Pairing a minibinder with the exposed strands of a DUF4258 protein

An exposed stretch of β-sheet poses a double chemical problem. Its backbone groups need hydrogen-bond partners once water is displaced, while its side chains mix greasy surface with charge. Our target, a DUF4258 domain-containing protein from Streptomyces, has such a site, with valines, leucines and aromatic rings lying beside acidic residues.

The target sequence: MTAEVLASEVIPPHEDRRIVIGEYEAEELIPELDVTDNADGYDLVAWLRNDQRMADGSIHVVLFVQNYSSQPVTVFVRRKPDEH

The starting minibinder, 69 residues long: SKNYPFVLTIVVTPEEVDDVYDIKKQIPNVLIKAQLSTSEGRIRLTVRFKTEEDLAFFLINFERRRRLR

Backbone model:
């Protein structure tokens, strides 16, 4: 079945969202993400804003999603299954 | 899709995505799909066109914008 949903957002037409995935300690494995939507992927662009190491040593992970379509789009963020 | 037989795959920065959509506005029929699990700072777009002329128009204008950055 599907992995647990970490976040979901409804993105209005022509709008964007910044989805905070989390802050992770340096020793933690940052989860690989699976991003899906209810619009077959047309005119929806998603990308990770980087693994910035903060002053306290944590890693800040944010997903940016922009809806370039004229319809509202629901985005689901899940953890990718184990790499093994 | 079968109605959009001319396909262009490009890798762009987040800033360049706006350029892509600005050019799309000048073409009557364009489908754009992004790989939503892309690497940081690199976004793979598949752009589909009904005609070869539309693809050429897009490519010329996108390459021009890229050169001017």
């Amino acid at each position: 079945m599907t992995a647990e949903v970490l976040a979901s957002e409804v993105i209005p037409p022509h709008e964007d969202r910044r989805i905070v995935i989390g802050e992770y300690e340096a020793e933690e494995l940052i989860p690989e993400l699976d991003v899906t939507d209810n619009a077959d992927g047309y005119d929806l662009v998603a990308w990770l804003r980087n693994d910035q190491r903060m002053a306290d040593g944590s890693i800040h992970v944010v997903l940016f999603v922009q809806n370039y379509s004229s319809q509202p789009v629901t985005v689901f963020v899940r953890r990718k299954p184990d790499e093994h | 899709s079968k109605n959009y037989p001319f396909v262009l795959t490009i890798v762009v920065t987040p800033e360049e995505v706006d350029d892509v959509y600005d050019i799309k506005k000048q073409i009557p029929n364009v489908l754009i799909k992004a790989q939503l699990s892309t690497s940081e700072g690199r976004i793979r777009l598949t752009v589909r066109f009904k005609t070869e002329e539309d693809l050429a128009f897009f490519l010329i204008n996108f390459e021009r914008r890229r050169r001017l950055r």

All structures and binding changes here come from a computational model that judges predicted interfaces, and none is measured.

At the start, the binder's first helix sets P14, V17, D18 and Y21 against target D43, V45, W47 and Y68. Its second strand runs along target residues 40 to 45, the following loop lays L36 on a hydrophobic patch, and I43 in the third strand rests on target V45 and W47. Each trial alters the best design so far, called the template, and is compared with it. Residues belong to the binder unless marked as the target's.

1. What's the verdict on I32T+I43V? Unfavourable, with much weaker predicted binding. T32 keeps the second strand's backbone hydrogen bond to target D43, and V43 still touches target V45 and W47. K24 even gains a salt bridge to target D43, so the contacts don't explain the drop. Both changes remove nonpolar bulk, which may loosen the packing.

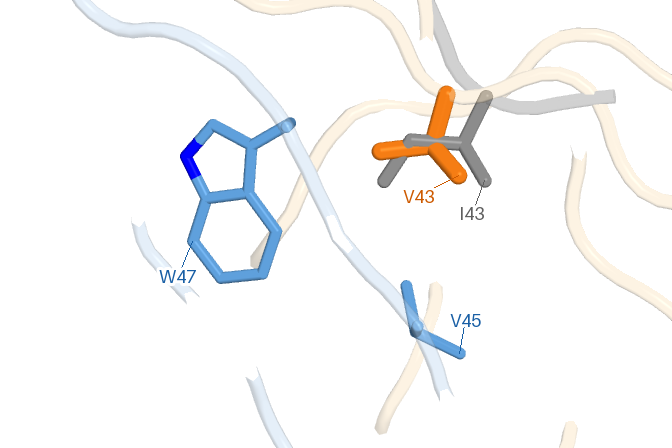
I43V beside target V45 and W47, with the old side chain gray, the new one orange and target residues blue. In every panel, a dashed line is a polar contact in that particular model; the text goes by what most predictions agree on, which may be fewer bonds.

2. True or false: T38V+E40I changes binding very little? False; predicted binding improves, and this becomes the template. In the loop, T38 had no lasting contact, whereas V38 nestles among target L33, V35, A46, L48 and L63. I40 rests on target L48, which E40 only grazed. Backbone hydrogen bonds also form from L36, V38 and S39 to target V35, L33 and L48, respectively. Nonpolar side chains plausibly help the loop settle close enough to pair with these strands.

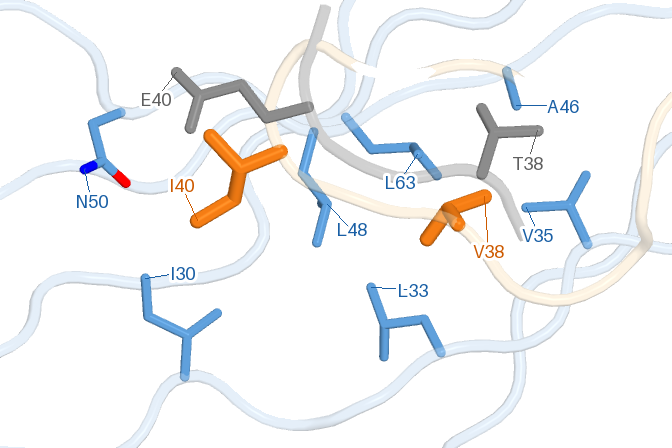
T38V+E40I with target L33, V35, A46, L48 and L63.

3. Does V38K+I43Y improve or worsen binding? It worsens it greatly in the prediction, and the binder can no longer be placed reliably. Lysine brings a charge to the greasy patch that held V38, while tyrosine puts a large ring where I43 met target V45 and W47. Either could be responsible.

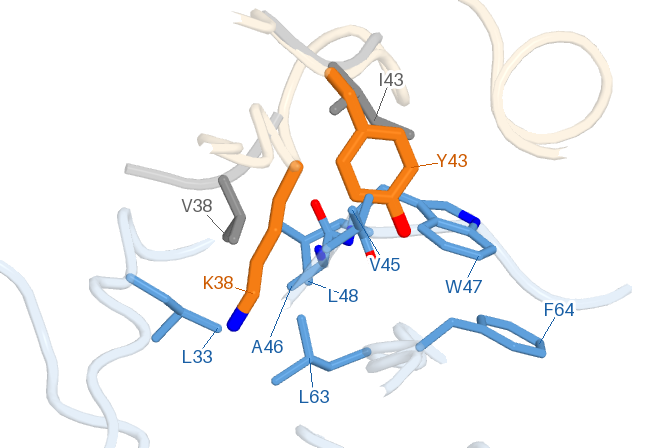
V38K+I43Y laid onto the template's pose, near target L33, V45, W47 and L48.

4. Does A34E+S39E reduce binding? Yes, predicted binding falls steeply, leaving no trustworthy bound arrangement. A34 in the second strand had brushed target L44 and V45, and loop residue S39 had bonded to the backbone of target L48. Added carboxylates probably suit neither these nonpolar neighbours nor an already acidic site.

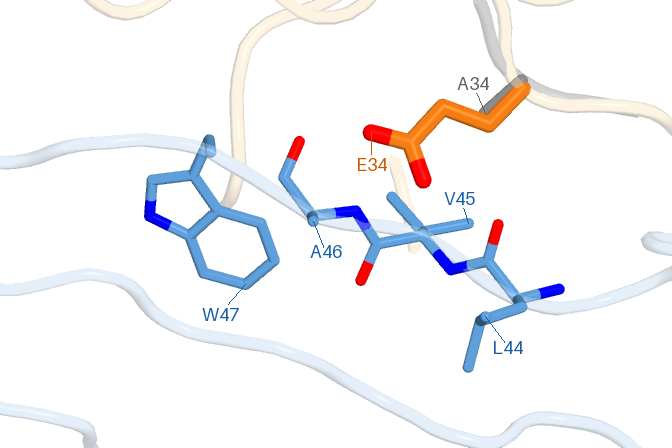
A34E laid onto the template's pose, near target L44 and V45.

5. Does the K24L+S37R variant retain less affinity than the template? Yes, it is predicted to retain far less, and its position on the target is uncertain. Helix residue K24 had only skimmed target D43, while loop residue S37 had a hydrogen bond to target D34. Removing a positive charge near an acid or crowding the loop might hurt, but this pair cannot separate the two.

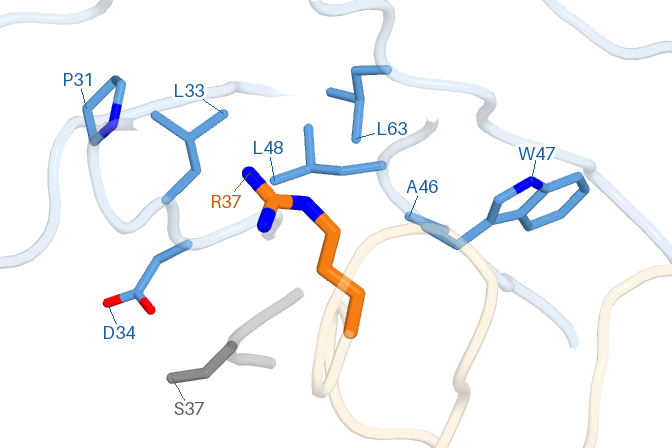
S37R laid onto the template's pose, with target L33, D34 and W47.

6. What's the verdict on Y21F+S37R? Favourable: computed binding improves, and both changes are carried forward. F21 gives up tyrosine's hydrogen bond to target D43, but stays against target D43 and Y68 and adds target V45. Nearby, K24 forms a salt bridge to target D43. R37 trades serine's hydrogen bond for contact with target K80, an awkward like-charge pairing, and V38 loses some packing. The helix contacts may outweigh these costs, and evidently arginine at 37 can be tolerated.

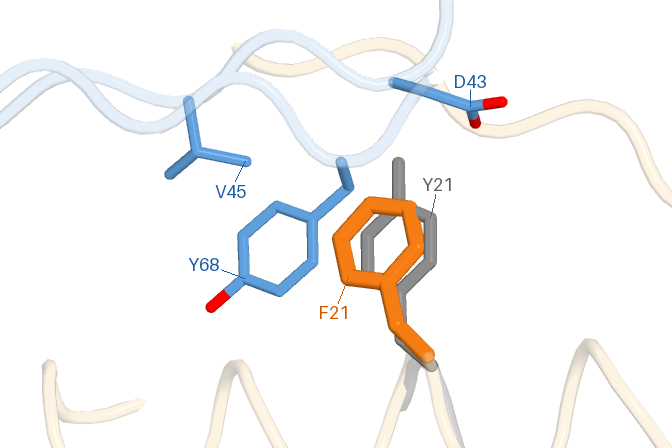
Y21F with target D43, V45 and Y68.

7. True or false: D18V+F21L makes little difference to binding? False; modelled binding deteriorates sharply, with no dependable docking. On the helix, valine cannot supply the hydrogen bond from D18 to target Y68, and leucine lacks the flat ring that covered target D43, V45 and Y68. The grip around that tyrosine probably suffers.

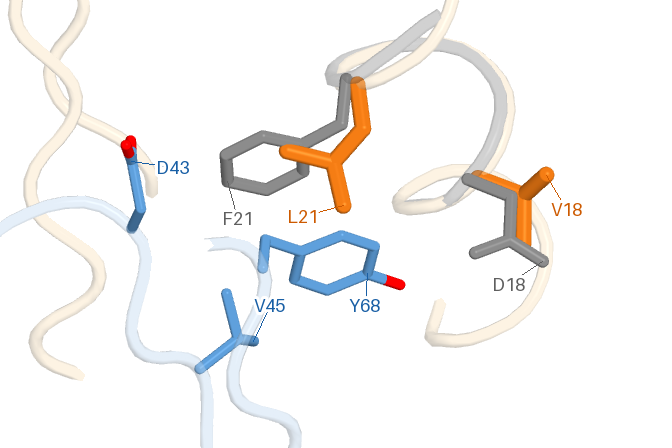
D18V+F21L laid onto the template's pose, near target D43, V45 and Y68.

8. Does P14F+V17S improve or worsen binding? It worsens predicted binding badly, and no clear binding mode emerges. P14 had rested on target W47, and V17 on target V45 and Y68. Phenylalanine may be too bulky for this end of the helix, or serine too small and polar to cover the hydrophobic surface.

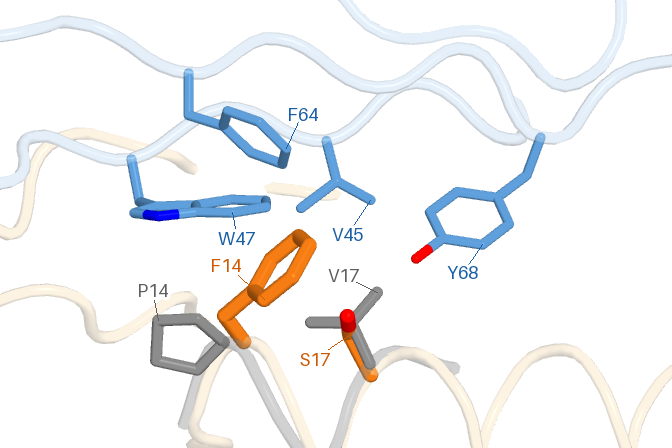
P14F+V17S laid onto the template's pose, near target V45, W47 and Y68.

9. Does L31P+A34L reduce binding? Yes, the computed loss is large, and the complex becomes poorly defined. L31 had leaned on target Y42, and A34 on target V45. Proline lacks a backbone NH and may distort the second strand, while leucine may overfill alanine's space.

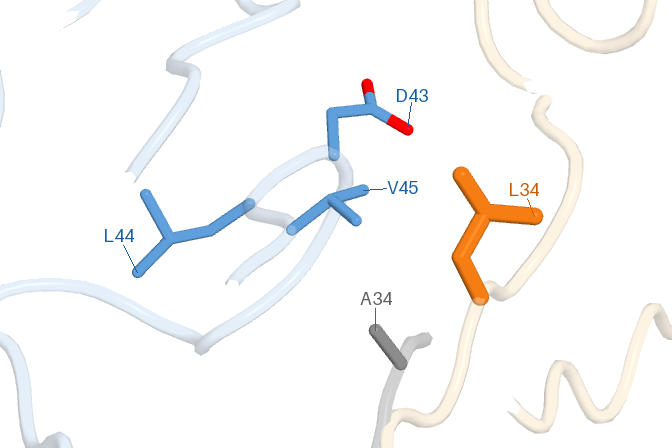
A34L laid onto the template's pose, near target D43, L44 and V45.

10. Does the G41N variant retain less affinity than the template? No, it is predicted to hold more, and it becomes the new template. The binder's glycine had no stable contact, but N41 makes a backbone hydrogen bond with target L48. Along the same loop, R37 gains a salt bridge to target E32 and V38 regains target L33, though some other packing is lost. Since the new bond at 41 uses the backbone, asparagine may help by restricting the loop's shape.

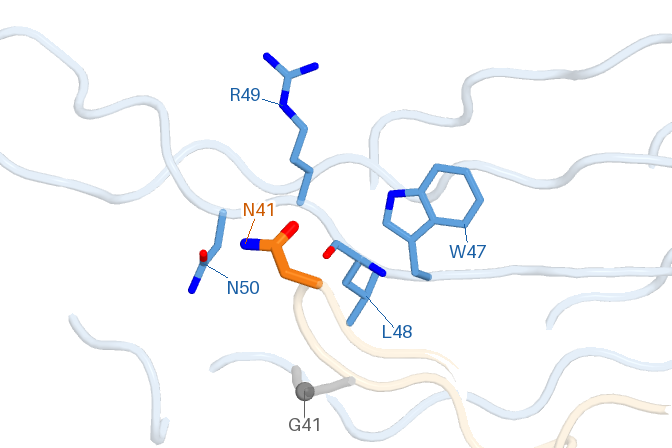
G41N near target W47, L48, R49 and N50, with the old binder laid onto the new pose.

11. What's the verdict on I43F? Strongly unfavourable for predicted binding, with no convincing placement of the binder. This time position 43 changes alone, so the loss belongs to it. Isoleucine had fitted against target V45 and W47, and a rigid ring, although also hydrophobic, seems to be a poor match for that space.

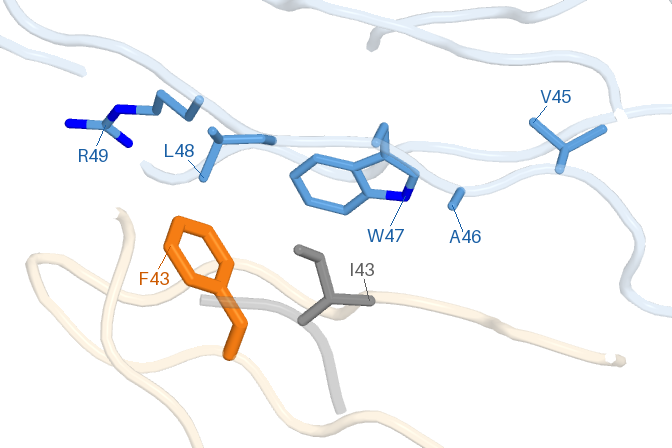
I43F with target V45, A46 and W47.

12. True or false: I32K+A34W leaves binding much as it is? False; expected binding drops a long way, and the bound geometry is unresolved. I32 had paired with the backbone of target D43, while A34 sat just within reach of target L44 and V45. Lysine may support the strand less well, and tryptophan could push it off the target.

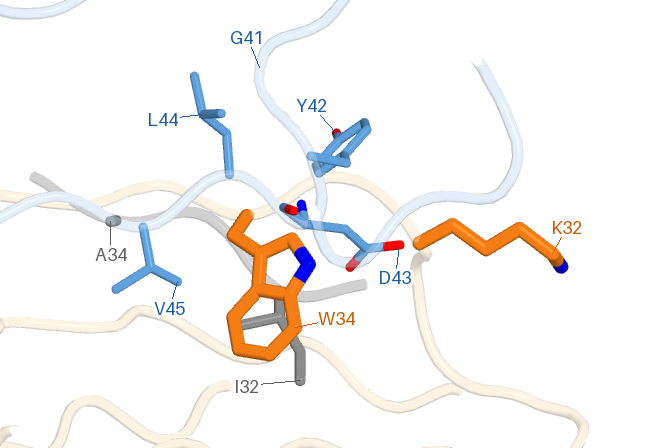
I32K+A34W laid onto the template's pose, near target Y42, D43, L44 and V45.

13. Does D18N improve or worsen binding? Neither; it looks neutral in the model, and the template keeps D18. Asparagine is similar in size and preserves the hydrogen bond to target Y68, which suggests that this helix position can do without a negative charge.

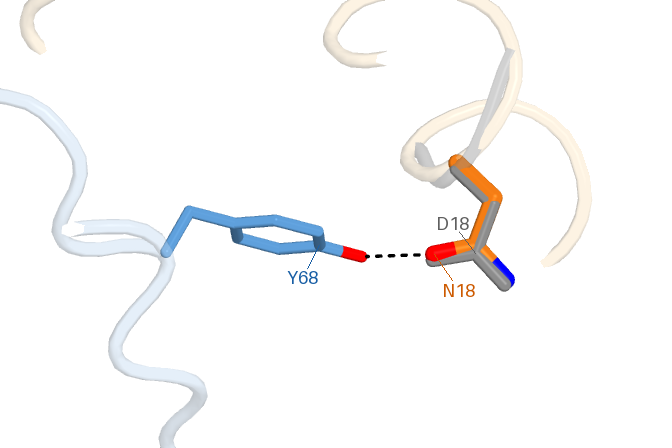
D18N with target Y68.

14. Does K24H+I43L reduce binding? Yes, by a wide margin in the prediction, which finds no settled complex. Histidine is shorter than lysine and mostly neutral, making it an unlikely substitute in the salt bridge to target D43. Leucine matches isoleucine's size but branches differently, which may spoil the fit against target V45 and W47.

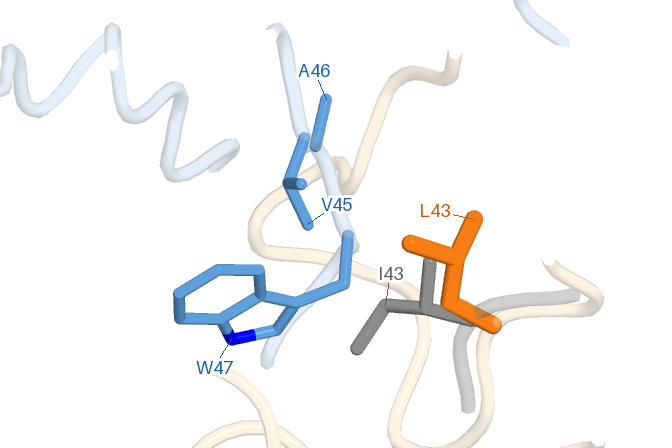
I43L laid onto the template's pose, near target V45, A46 and W47.

15. Does the R37K+V38I variant retain less affinity than the template? Yes, its computed affinity is far lower. R37 had formed salt bridges with target E32 and D34, which K37 fails to keep despite its matching charge. I38 stays on the hydrophobic patch but loses target L63 and the backbone bond to target L33. The loop may depend on arginine's broad charged group, valine's compactness, or both.

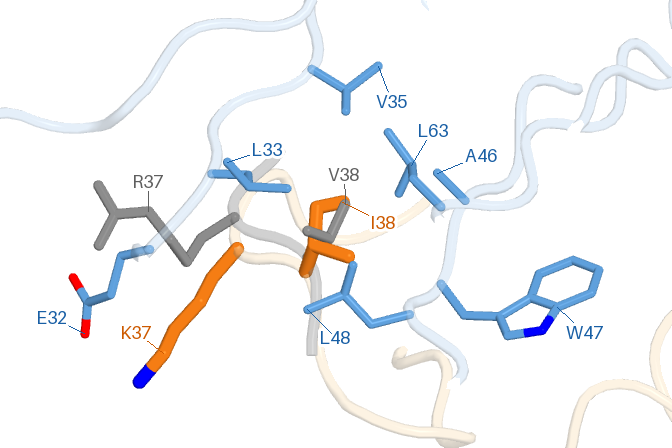
R37K+V38I with target E32, L33, V35, L48 and L63.

16. What's the verdict on L36G+L45W? Unfavourable, with far weaker modelled binding. G36 loses leucine's contact with target D34 and its backbone bond to target V35, and K33 loses its hydrogen bond to target D40. In the third strand, W45 presses on target V45, which L45 scarcely reached, but this does not rescue the pair. Glycine may leave the loop too flexible, or tryptophan may displace its neighbours.

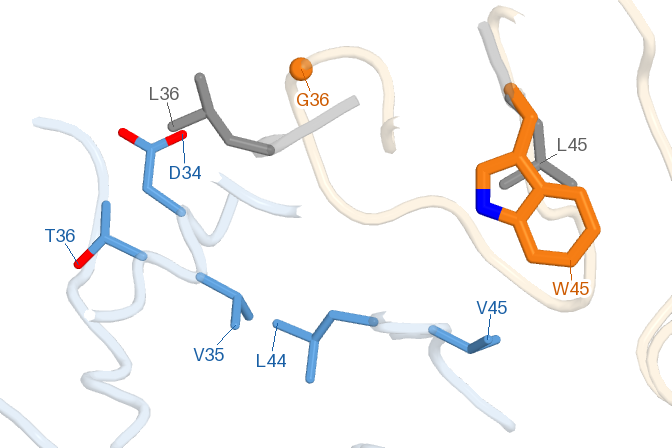
L36G+L45W with target D34, V35 and V45.

17. True or false: N41W+I43V changes binding very little? False; predicted binding deteriorates, though less severely than in the previous trial. W41 loses the backbone bond to target L48 and makes only glancing contact there, while V43 still meets target V45 and W47. Contacts shift along residues 36 to 38, suggesting that the loop sits less well.

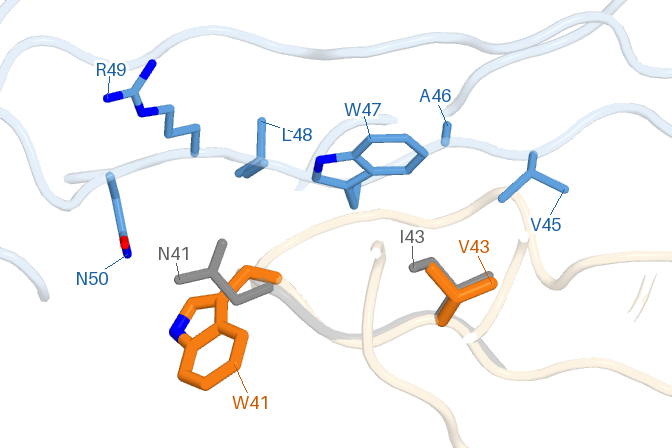
N41W+I43V with target V45, W47 and L48.

18. Does F21Y+N41D improve or worsen binding? Neither; predicted binding is about level, so the template stays. Y21 recovers its hydrogen bond to target D43 but lets go of target V45. D41 keeps the backbone bond to target L48 and adds a salt bridge to target R49, while K24 loses its bridge to target D43. The gains and losses may simply cancel.

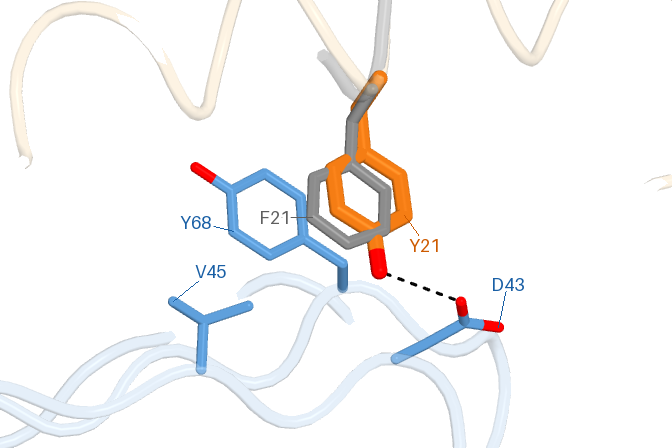
F21Y with target D43, V45 and Y68.

The best design is the template from trial 10, which carries Y21F+S37R+T38V+E40I+G41N. It has a confidently modelled interface and is predicted to bind far better than the start.

Its sequence: SKNYPFVLTIVVTPEEVDDVFDIKKQIPNVLIKAQLRVSINRIRLTVRFKTEEDLAFFLINFERRRRLR

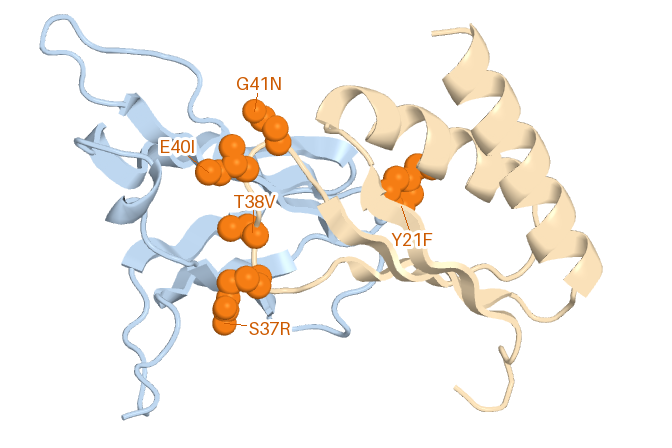
The whole final complex, with the target pale blue, the binder pale orange and side chains that differ from the start as orange spheres.

What does this target want from a binder? The predictions favour a loop that pairs with the target's backbone through positions 36, 38, 39 and 41. They favour leucine at 36, arginine at 37 beside target E32 and D34, compact valine at 38 in the hydrophobic patch, and nonpolar isoleucine at 40 against target L48. Asparagine at 41 is the only improvement shown in isolation, and aspartate appears workable there too.

Elsewhere, the predictions favour covering target V45, W47 and Y68 with P14, V17, an aromatic ring at 21 and isoleucine at 43. Aspartate or asparagine at 18 supplies a hydrogen bond, K24 offers a charge to target D43, and residues 31 to 33 hold the second strand alongside the target.

They argue against phenylalanine at 43, and every other replacement there also comes in a losing pair. With the same caution about paired changes, they disfavour larger side chains at 34, charges at 38 or 39, proline at 31 and glycine at 36.